# Side-chain replacements in a minibinder for triosephosphate isomerase

The target is cytosolic triosephosphate isomerase from Mesangiospermae.

Target sequence: MGRKFFVGGNWKCNGTFDEVKKIVKILNEGQVPSQDVVEVVVSPPYVFLPVVKSSLWPDFHVAAQNCWVKKGGAFTGEVSAEMLVNLEVRWVILGHYERRTILGESNEFVADKVAYALAQGLKVIACVGETFEQRESGSTVEVVAAQTKAIAAIVLDWTNVVLAYEPVWAIGTGKVASPAQAQEPIYSQAA

Starting binder: MKKSIKASVVVIRAKSEDEAFEKLLKVLENIDDIEFPPSEDQDFWYSEDGEDNEEVDEFIKLII

Co-folded model of the target and the binder:
Amino acid sequence: MGRKFFVGGNWKCNGTFDEVKKIVKILNEGQVPSQDVVEVVVSPPYVFLPVVKSSLWPDFHVAAQNCWVKKGGAFTGEVSAEMLVNLEVRWVILGHYERRTILGESNEFVADKVAYALAQGLKVIACVGETFEQRESGSTVEVVAAQTKAIAAIVLDWTNVVLAYEPVWAIGTGKVASPAQAQEPIYSQAA
Amino acid sequence: MKKSIKASVVVIRAKSEDEAFEKLLKVLENIDDIEFPPSEDQDFWYSEDGEDNEEVDEFIKLII
Repeated sequence: MGRKFFVGGNWKCNGTFDEVKKIVKILNEGQVPSQDVVEVVVSPPYVFLPVVKSSLWPDFHVAAQNCWVKKGGAFTGEVSAEMLVNLEVRWVILGHYERRTILGESNEFVADKVAYALAQGLKVIACVGETFEQRESGSTVEVVAAQTKAIAAIVLDWTNVVLAYEPVWAIGTGKVASPAQAQEPIYSQAA
Repeated sequence: MKKSIKASVVVIRAKSEDEAFEKLLKVLENIDDIEFPPSEDQDFWYSEDGEDNEEVDEFIKLII
């Protein structure tokens, strides 16, 4: 057979319990192409991982939107890779542009997260993408290559990783700067 | 290129680091020829190296 499509969605910071149940019902009742043709992954917020994992048709996979950089412990508020494995959640998104830009996750930190998640047996959706400013200044290839190089340096088995290129600049609402982003500290201090 | 991307994020599968970089660079070289739907509230992932598939396209509409 030819190539297997990878389709799905990251729900970002959205949803209520009732909305999540409705989405799962729609997905479970939908017509889906053969598993030889398409791999389906959905990524709900942490608080909905248990209900989605337990109710979604098992052929559809679930991804967490993040996980911690190392073993669990004194890291209040973080969710460890081990917790995800325990829930039978097999995918995790790491390096999402929102975490890089709003929460300050560096290329090195993202690579460390990818390495730990892979070591725990998770599959990783590893995100790369340049900012609008970096694209406008002609830095796209340099920026994206550096992001990818940091991740690739720790990957041994590429069957456990997909790269996700995020065209942040094409999302398009442009530069209507939010004073809230400039004024509120965003902490990813666990790194 | 007449490929229509039904997603806000391009997903790349690869067998090796070299292939991953090769595919990524091709995406970057052709990015202006790819149509991305407007979306900020959610990410839609789509990876495709072959011809369009109507069954996959119809299923994507269910995901939003």

However plausible they look, all structures and binding effects here are predictions, not measurements.

## 1. A20P+F21Y+F59M

In the binder's first helix, A20 touches target W158, and F21 touches target A145, T148 and K149. Second-helix F59 sits among target V7, V32, P33, V40 and F60. Predicted verdict: a severely impaired binder.

No reliable complex emerges. Proline may disrupt the helix, but its effect is not isolated. The starting design remains the reference, the best so far.

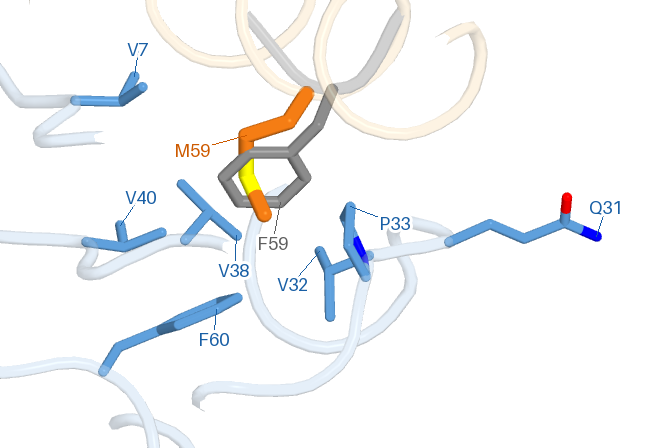
F59M beside target V7, V32, P33 and F60, with the old side chain gray, the new one orange and target residues blue. The close-ups each come from a single predicted structure, whose polar contacts are dashed; a bond that most other predictions lack is treated as absent in the text.

## 2. R13I+D49W+F59Q

Alongside F59, two loop residues change: R13, salt-bridged to target E39, and D49, salt-bridged to target R3. The mutant is predicted to bind neither tighter nor looser than the reference, which stays.

Both bridges disappear, and Q59 keeps only target P33. Neighbours may compensate: binder E48 pairs with target R3, and binder I60 reaches target F5 and V38.

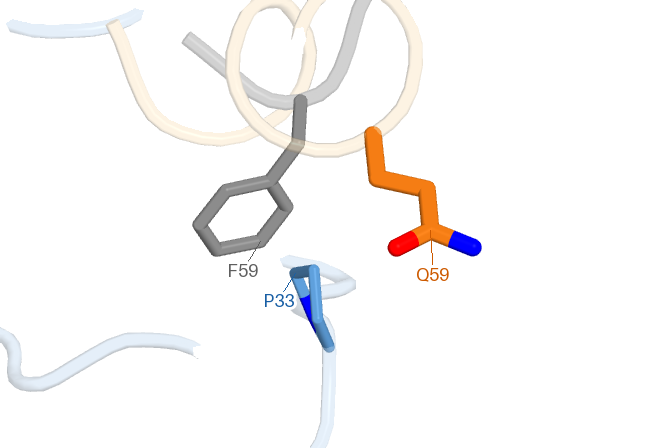
F59Q near target P33, with the old binder overlaid on the new pose.

## 3. V10W+E17F+I31Q

First-strand V10 shares a backbone hydrogen bond with target Y165. In the first helix, E17 touches target A152 and W158, and I31 touches target Y165 and W169. Under this variant, the modelled interaction is disfavoured.

W10 keeps its bond, F17 adds target T148 and K149, and Q31 hydrogen-bonds to target R135, Y165 and W169. However, binder loop residues F36, E40 and Q42 lose contacts, which may outweigh those gains.

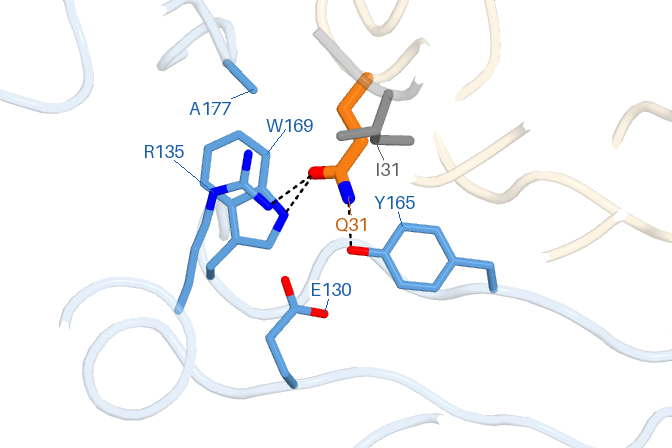
I31Q with target R135, Y165 and W169.

## 4. F21W+F36M+D49N

Binder F21 lies against the target helix around A145, loop residue F36 rests on target P167, and D49 pairs with target R3. The computed interface becomes neither stronger nor weaker.

W21 shifts toward target V141 and V144, and the N49 backbone bonds to target R3. M36 leaves target P167, but binder I34 and P38 cover it, perhaps offsetting the loss.

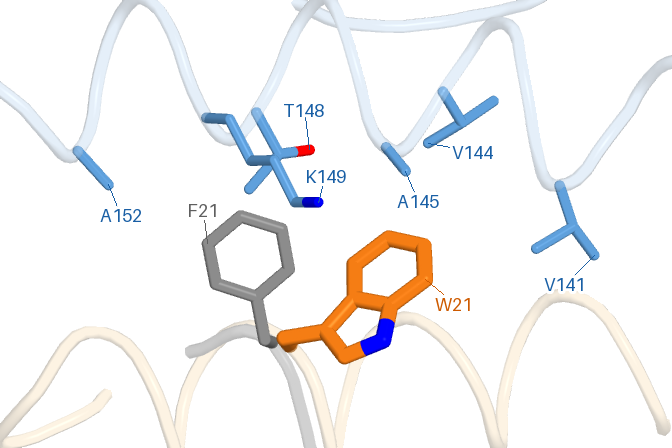
F21W against target V141, V144, A145 and T148.

## 5. D49N+I63L

D49, the partner of target R3, changes with second-helix I63, which touches target V7 and G8. There is reason to expect essentially unchanged binding, so the starting design is still the reference.

N49 rests against target R3 without a salt bridge, and L63 keeps both neighbours. Leucine seems an adequate substitute on this nonpolar patch.

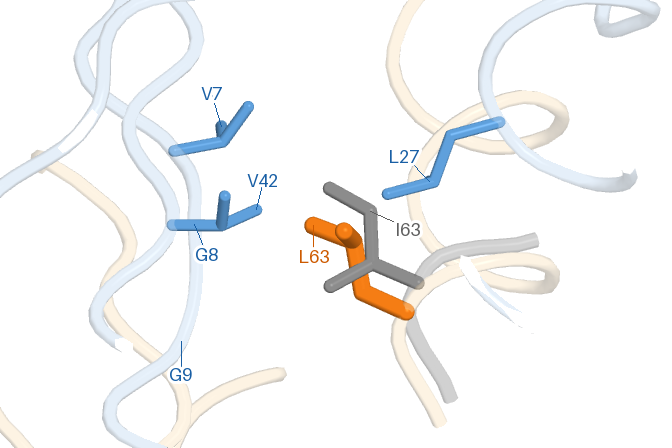
I63L beside target V7, G8 and L27.

## 6. P38E+D49N+I63L

The same pair is joined by a replacement at loop residue P38, which has no lasting target contact. The prediction is a tighter binder, and all three replacements enter the reference.

E38 grazes target G174, while N49 bonds to the backbone of target R3 and touches target F5. Comparison with mutant 5 points to P38E, at least in this background. Its faint contact explains little, though removing proline may let the loop settle better.

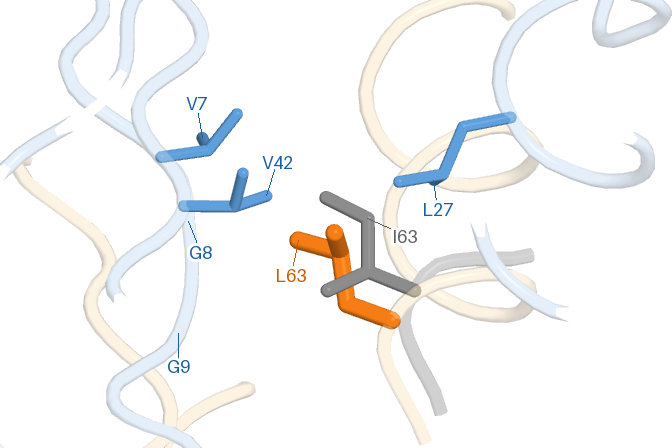
I63L among target V7, G8, G9 and V42.

## 7. R13D+D32M+D43L

Loop residues R13 and D32 form salt bridges with target E39 and R135, respectively. Second-strand D43 pairs with target K12 and hydrogen-bonds to target N10 and H96. Interaction is predicted to be strongly disfavoured.

D13 switches to target R3, M32 only brushes target R135, and L43 loses the polar network. Leucine cannot supply those side-chain bonds, a plausible cost, although the other replacements may contribute.

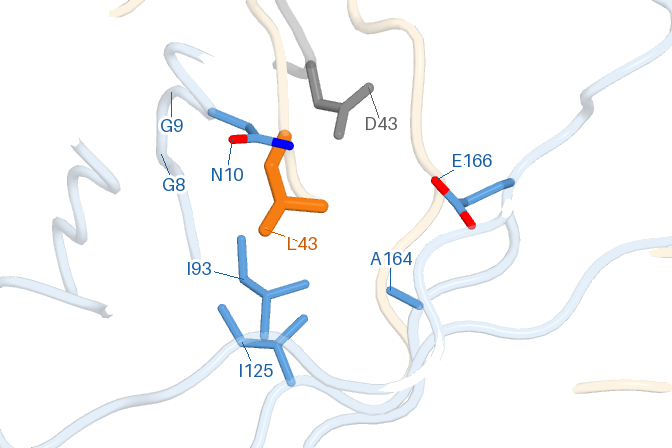
D43L near target G8, G9, N10 and E166.

## 8. V10I+K23R

V10 bonds through its backbone to target Y165, and first-helix K23 sits near the similarly charged target R3. The modelled interface becomes stronger, making this the new reference.

I10 keeps the bond, and R23 now lies against target R3 despite their shared charge. Isoleucine suits strands and arginines can stack together, so either replacement could be responsible.

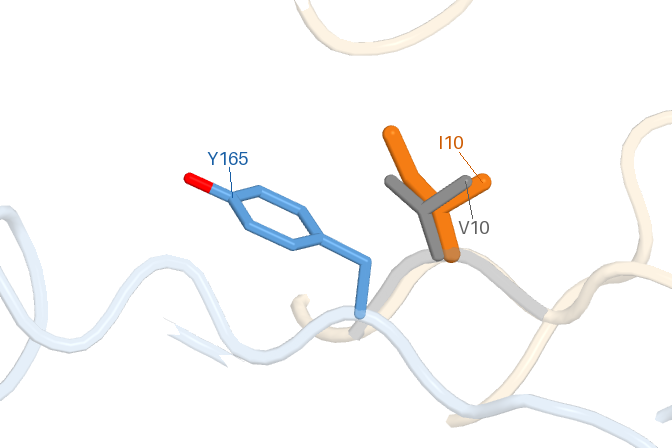
V10I beside target Y165.

## 9. I10L+F36M+D43S

I10 pairs with target Y165, F36 covers target P167 and W169, and D43 links target N10, K12 and H96. Expect much weaker binding here.

L10 keeps its backbone bond, and M36 touches target P167, A170 and I171. S43 retains only the backbone bond to target N10. Since mutant 4 tolerates F36M, the short, uncharged serine is a likelier culprit, though I10L is not excluded.

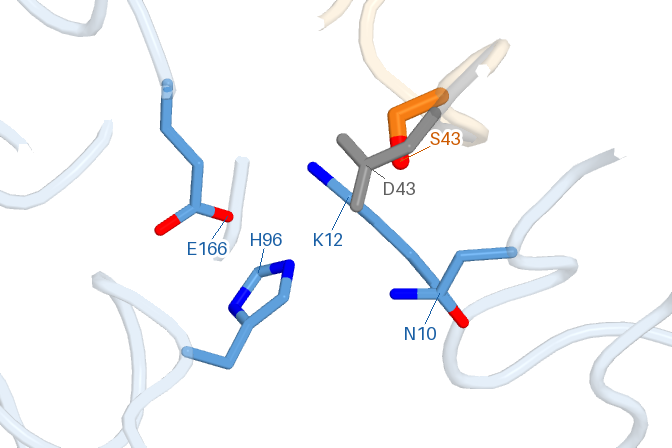
D43S with target N10, K12, H96 and E166.

## 10. E17Y+V27I

Both positions lie in the first helix, where E17 meets target A152 and W158, and V27 skims target Y165. Computed verdict: an impaired binder.

Y17 adds target T148 and K149, while I27 makes no persistent contact. Binder L24 and F21 lose those same two partners, respectively, so the ring may displace useful neighbours. Binder E19 also loses its salt bridge to target R3.

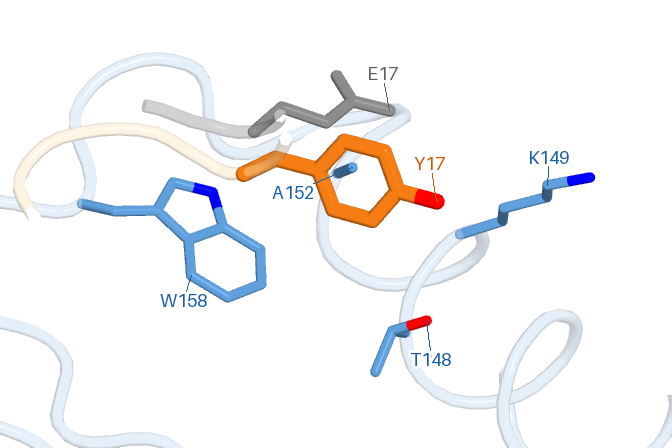
E17Y against target T148, K149, A152 and W158.

## 11. F21Y+D41L

F21 spans target A145, T148 and K149, and the backbone of loop residue D41 bonds to target N14. These replacements are predicted to make a looser binder than the reference.

L41 keeps the bond, but Y21 retains only target A145. Tryptophan is tolerated here in mutant 4, so the hydroxyl is a likelier problem than bulk. Losing the D41 charge could also matter.

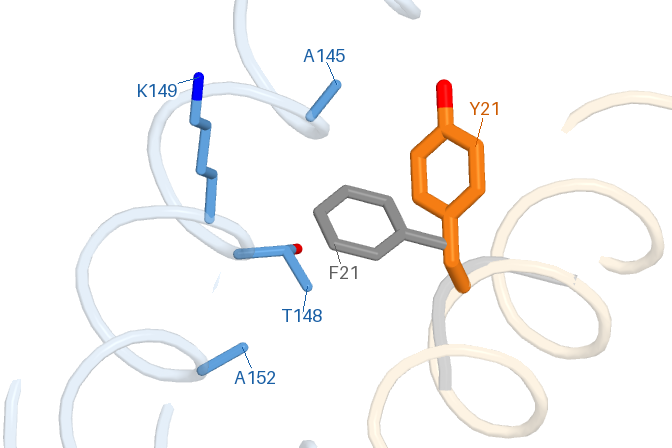
F21Y near target A145, T148 and K149.

## 12. D43Q+E51D+I64T

D43 holds its polar network, loop residue E51 grazes target G2, R3 and F5, and terminal I64 shares a backbone bond with target I186. The computed interaction is disfavoured.

Q43 hydrogen-bonds to target H96 and E166 but cannot form the salt bridge with target K12, suggesting that charge matters here. D51 brushes only target F5 and T64 disengages, so the blame may be shared.

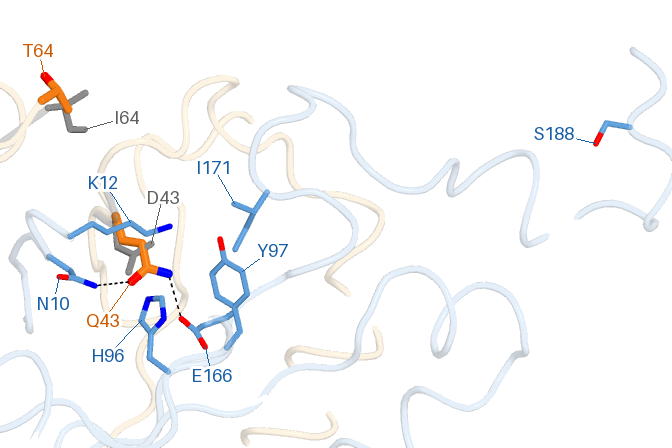
D43Q+I64T with target N10, K12, H96, E166 and S188.

## 13. F44Y+E55M

Second-strand F44 lightly contacts target G8 and G9, and second-helix E55 rests on target P33. The predicted interface is about as strong as before, and the reference stays.

Y44 remains peripheral, while M55 spreads across target Q31, V32 and P33. Binder I60 and L63 both leave target V7, possibly cancelling that gain.

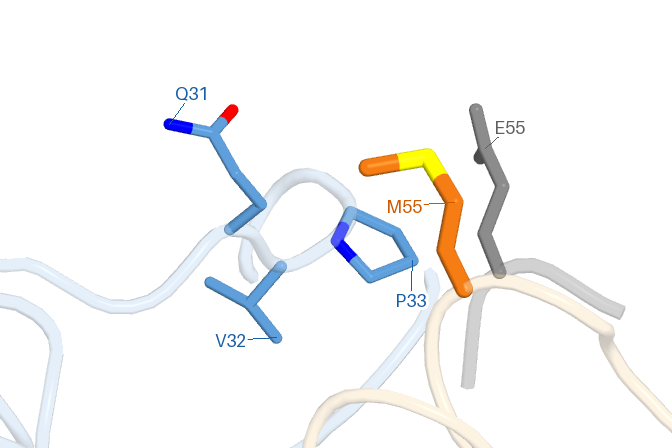
E55M along target Q31, V32 and P33.

## 14. V9A+F59L

First-strand V9 contacts target A164 and E166, while F59 nestles among target V7, V32, V40 and F60. There is reason to expect far weaker binding.

A9 loses target A164, L59 trades target V40 and F60 for P33 and V38, and binder D32 loses its salt bridge. Smaller side chains may leave gaps, but mutant 2 tolerates F59Q, so the missing ring alone is an incomplete explanation.

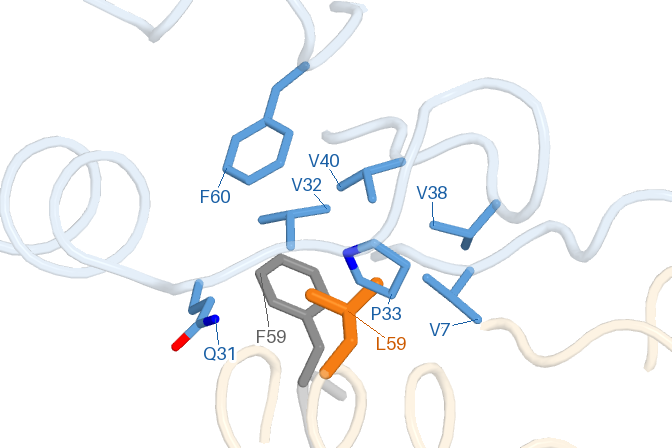
F59L among target V7, V32, V38, V40 and F60.

## 15. S16N+Q42D

Both are loop positions, with S16 just reaching target W158 and Q42 lying against target W11. Predicted verdict: an impaired binder.

Both contacts survive, although binder L24 loses target Y165. The local contacts do not explain the decline.

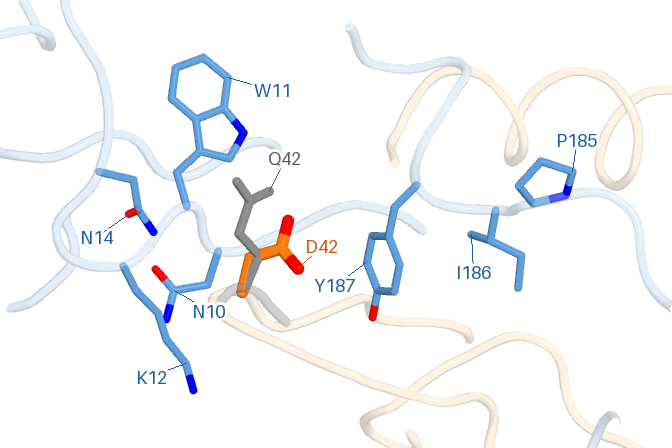
Q42D near target N10, W11, K12 and N14.

## 16. D52N+V56R

Loop residue D52 brushes target F5, and second-helix V56 sits against target F5 and V38. The prediction is a much looser binder.

N52 disengages, R56 keeps only target F5, and binder Y46 and L63 lose target V7. A long, charged arginine probably fits poorly in this hydrophobic cluster, though D52N is not tested separately.

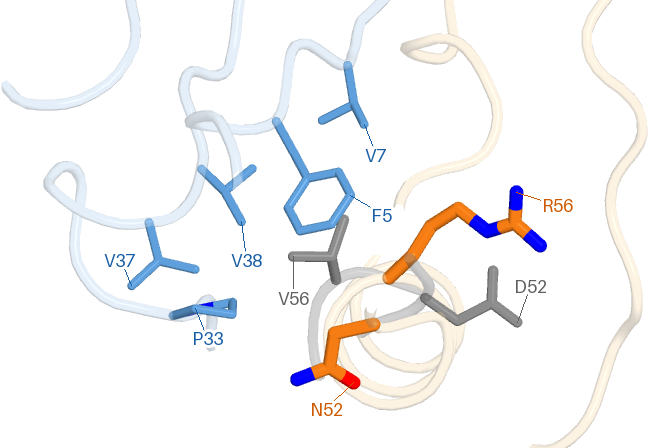
V56R+D52N with target F5, V7, P33 and V38.

## 17. Q42H+F44V+W45Y

Q42 touches target W11, and F44 skims target G8 and G9. Second-strand W45 shares a backbone bond with target G8 and covers a patch including target F6, V41, I93 and I125. Interaction is predicted to be favoured, and this mutant becomes the reference.

H42 keeps target W11, and V44 grazes target G8. Y45 retains the bond and most packing, but loses target V41 and I125. The contacts do not explain the gain, though valine's preference for strands might help.

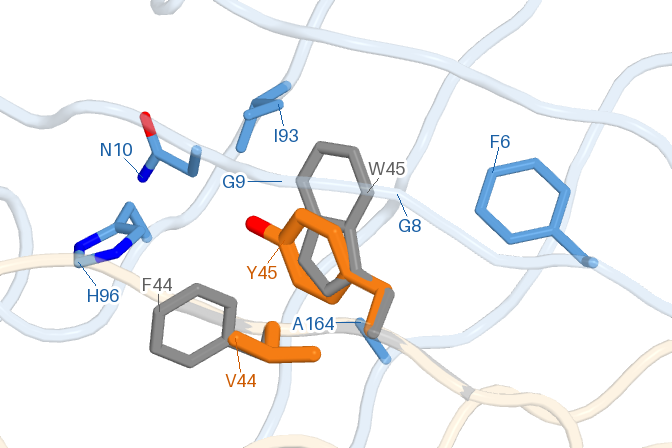
W45Y+F44V beside target F6, G8, N10 and I93.

## What this target wants from a binder

The best design is mutant 17, carrying V10I+K23R+P38E+Q42H+F44V+W45Y+D49N+I63L. It is predicted to bind far better than the start, with a confidently modelled interface.

Final binder: MKKSIKASVIVIRAKSEDEAFERLLKVLENIDDIEFPESEDHDVYYSENGEDNEEVDEFIKLLI

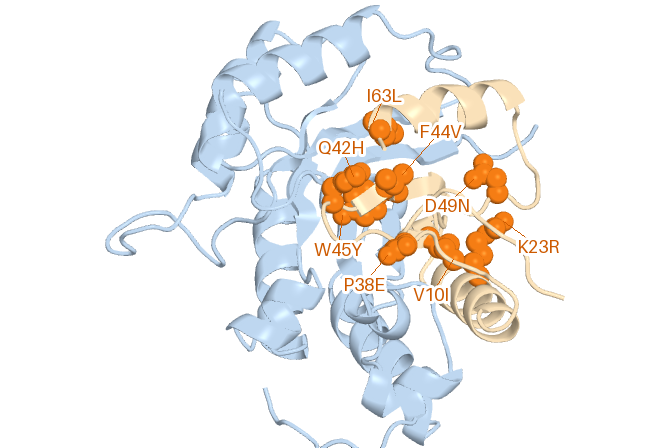
The whole final complex, with the target pale blue, the binder pale orange and side chains that differ from the start as orange spheres.

The predictions favour two binder strands paired with the target backbone: positions 10 and 12 with target Y165 and L163, and positions 43, 45 and 47 with target N10, G8 and F6. The best design has branched hydrophobic residues at 9 through 12 and tyrosine at 45. Aspartate appears preferred at 43, facing target K12 and H96, since every mutant replacing it fares worse, albeit alongside other replacements.

Around the strands, the favoured packing is nonpolar: binder F21, L24 and L28 against the target helix around V144, and binder V56, F59 and L63 over the patch around target F5 and V7. At the edges, the predictions favour E38 over proline, and R23 together with I10, while the salt bridge from binder position 49 seems dispensable.

They argue against combinations that put proline in the first helix, aromatics at 17, tyrosine at 21, alanine at 9 or arginine at 56. Extra contacts alone are a poor guide, because a local gain often comes with losses elsewhere along the binder.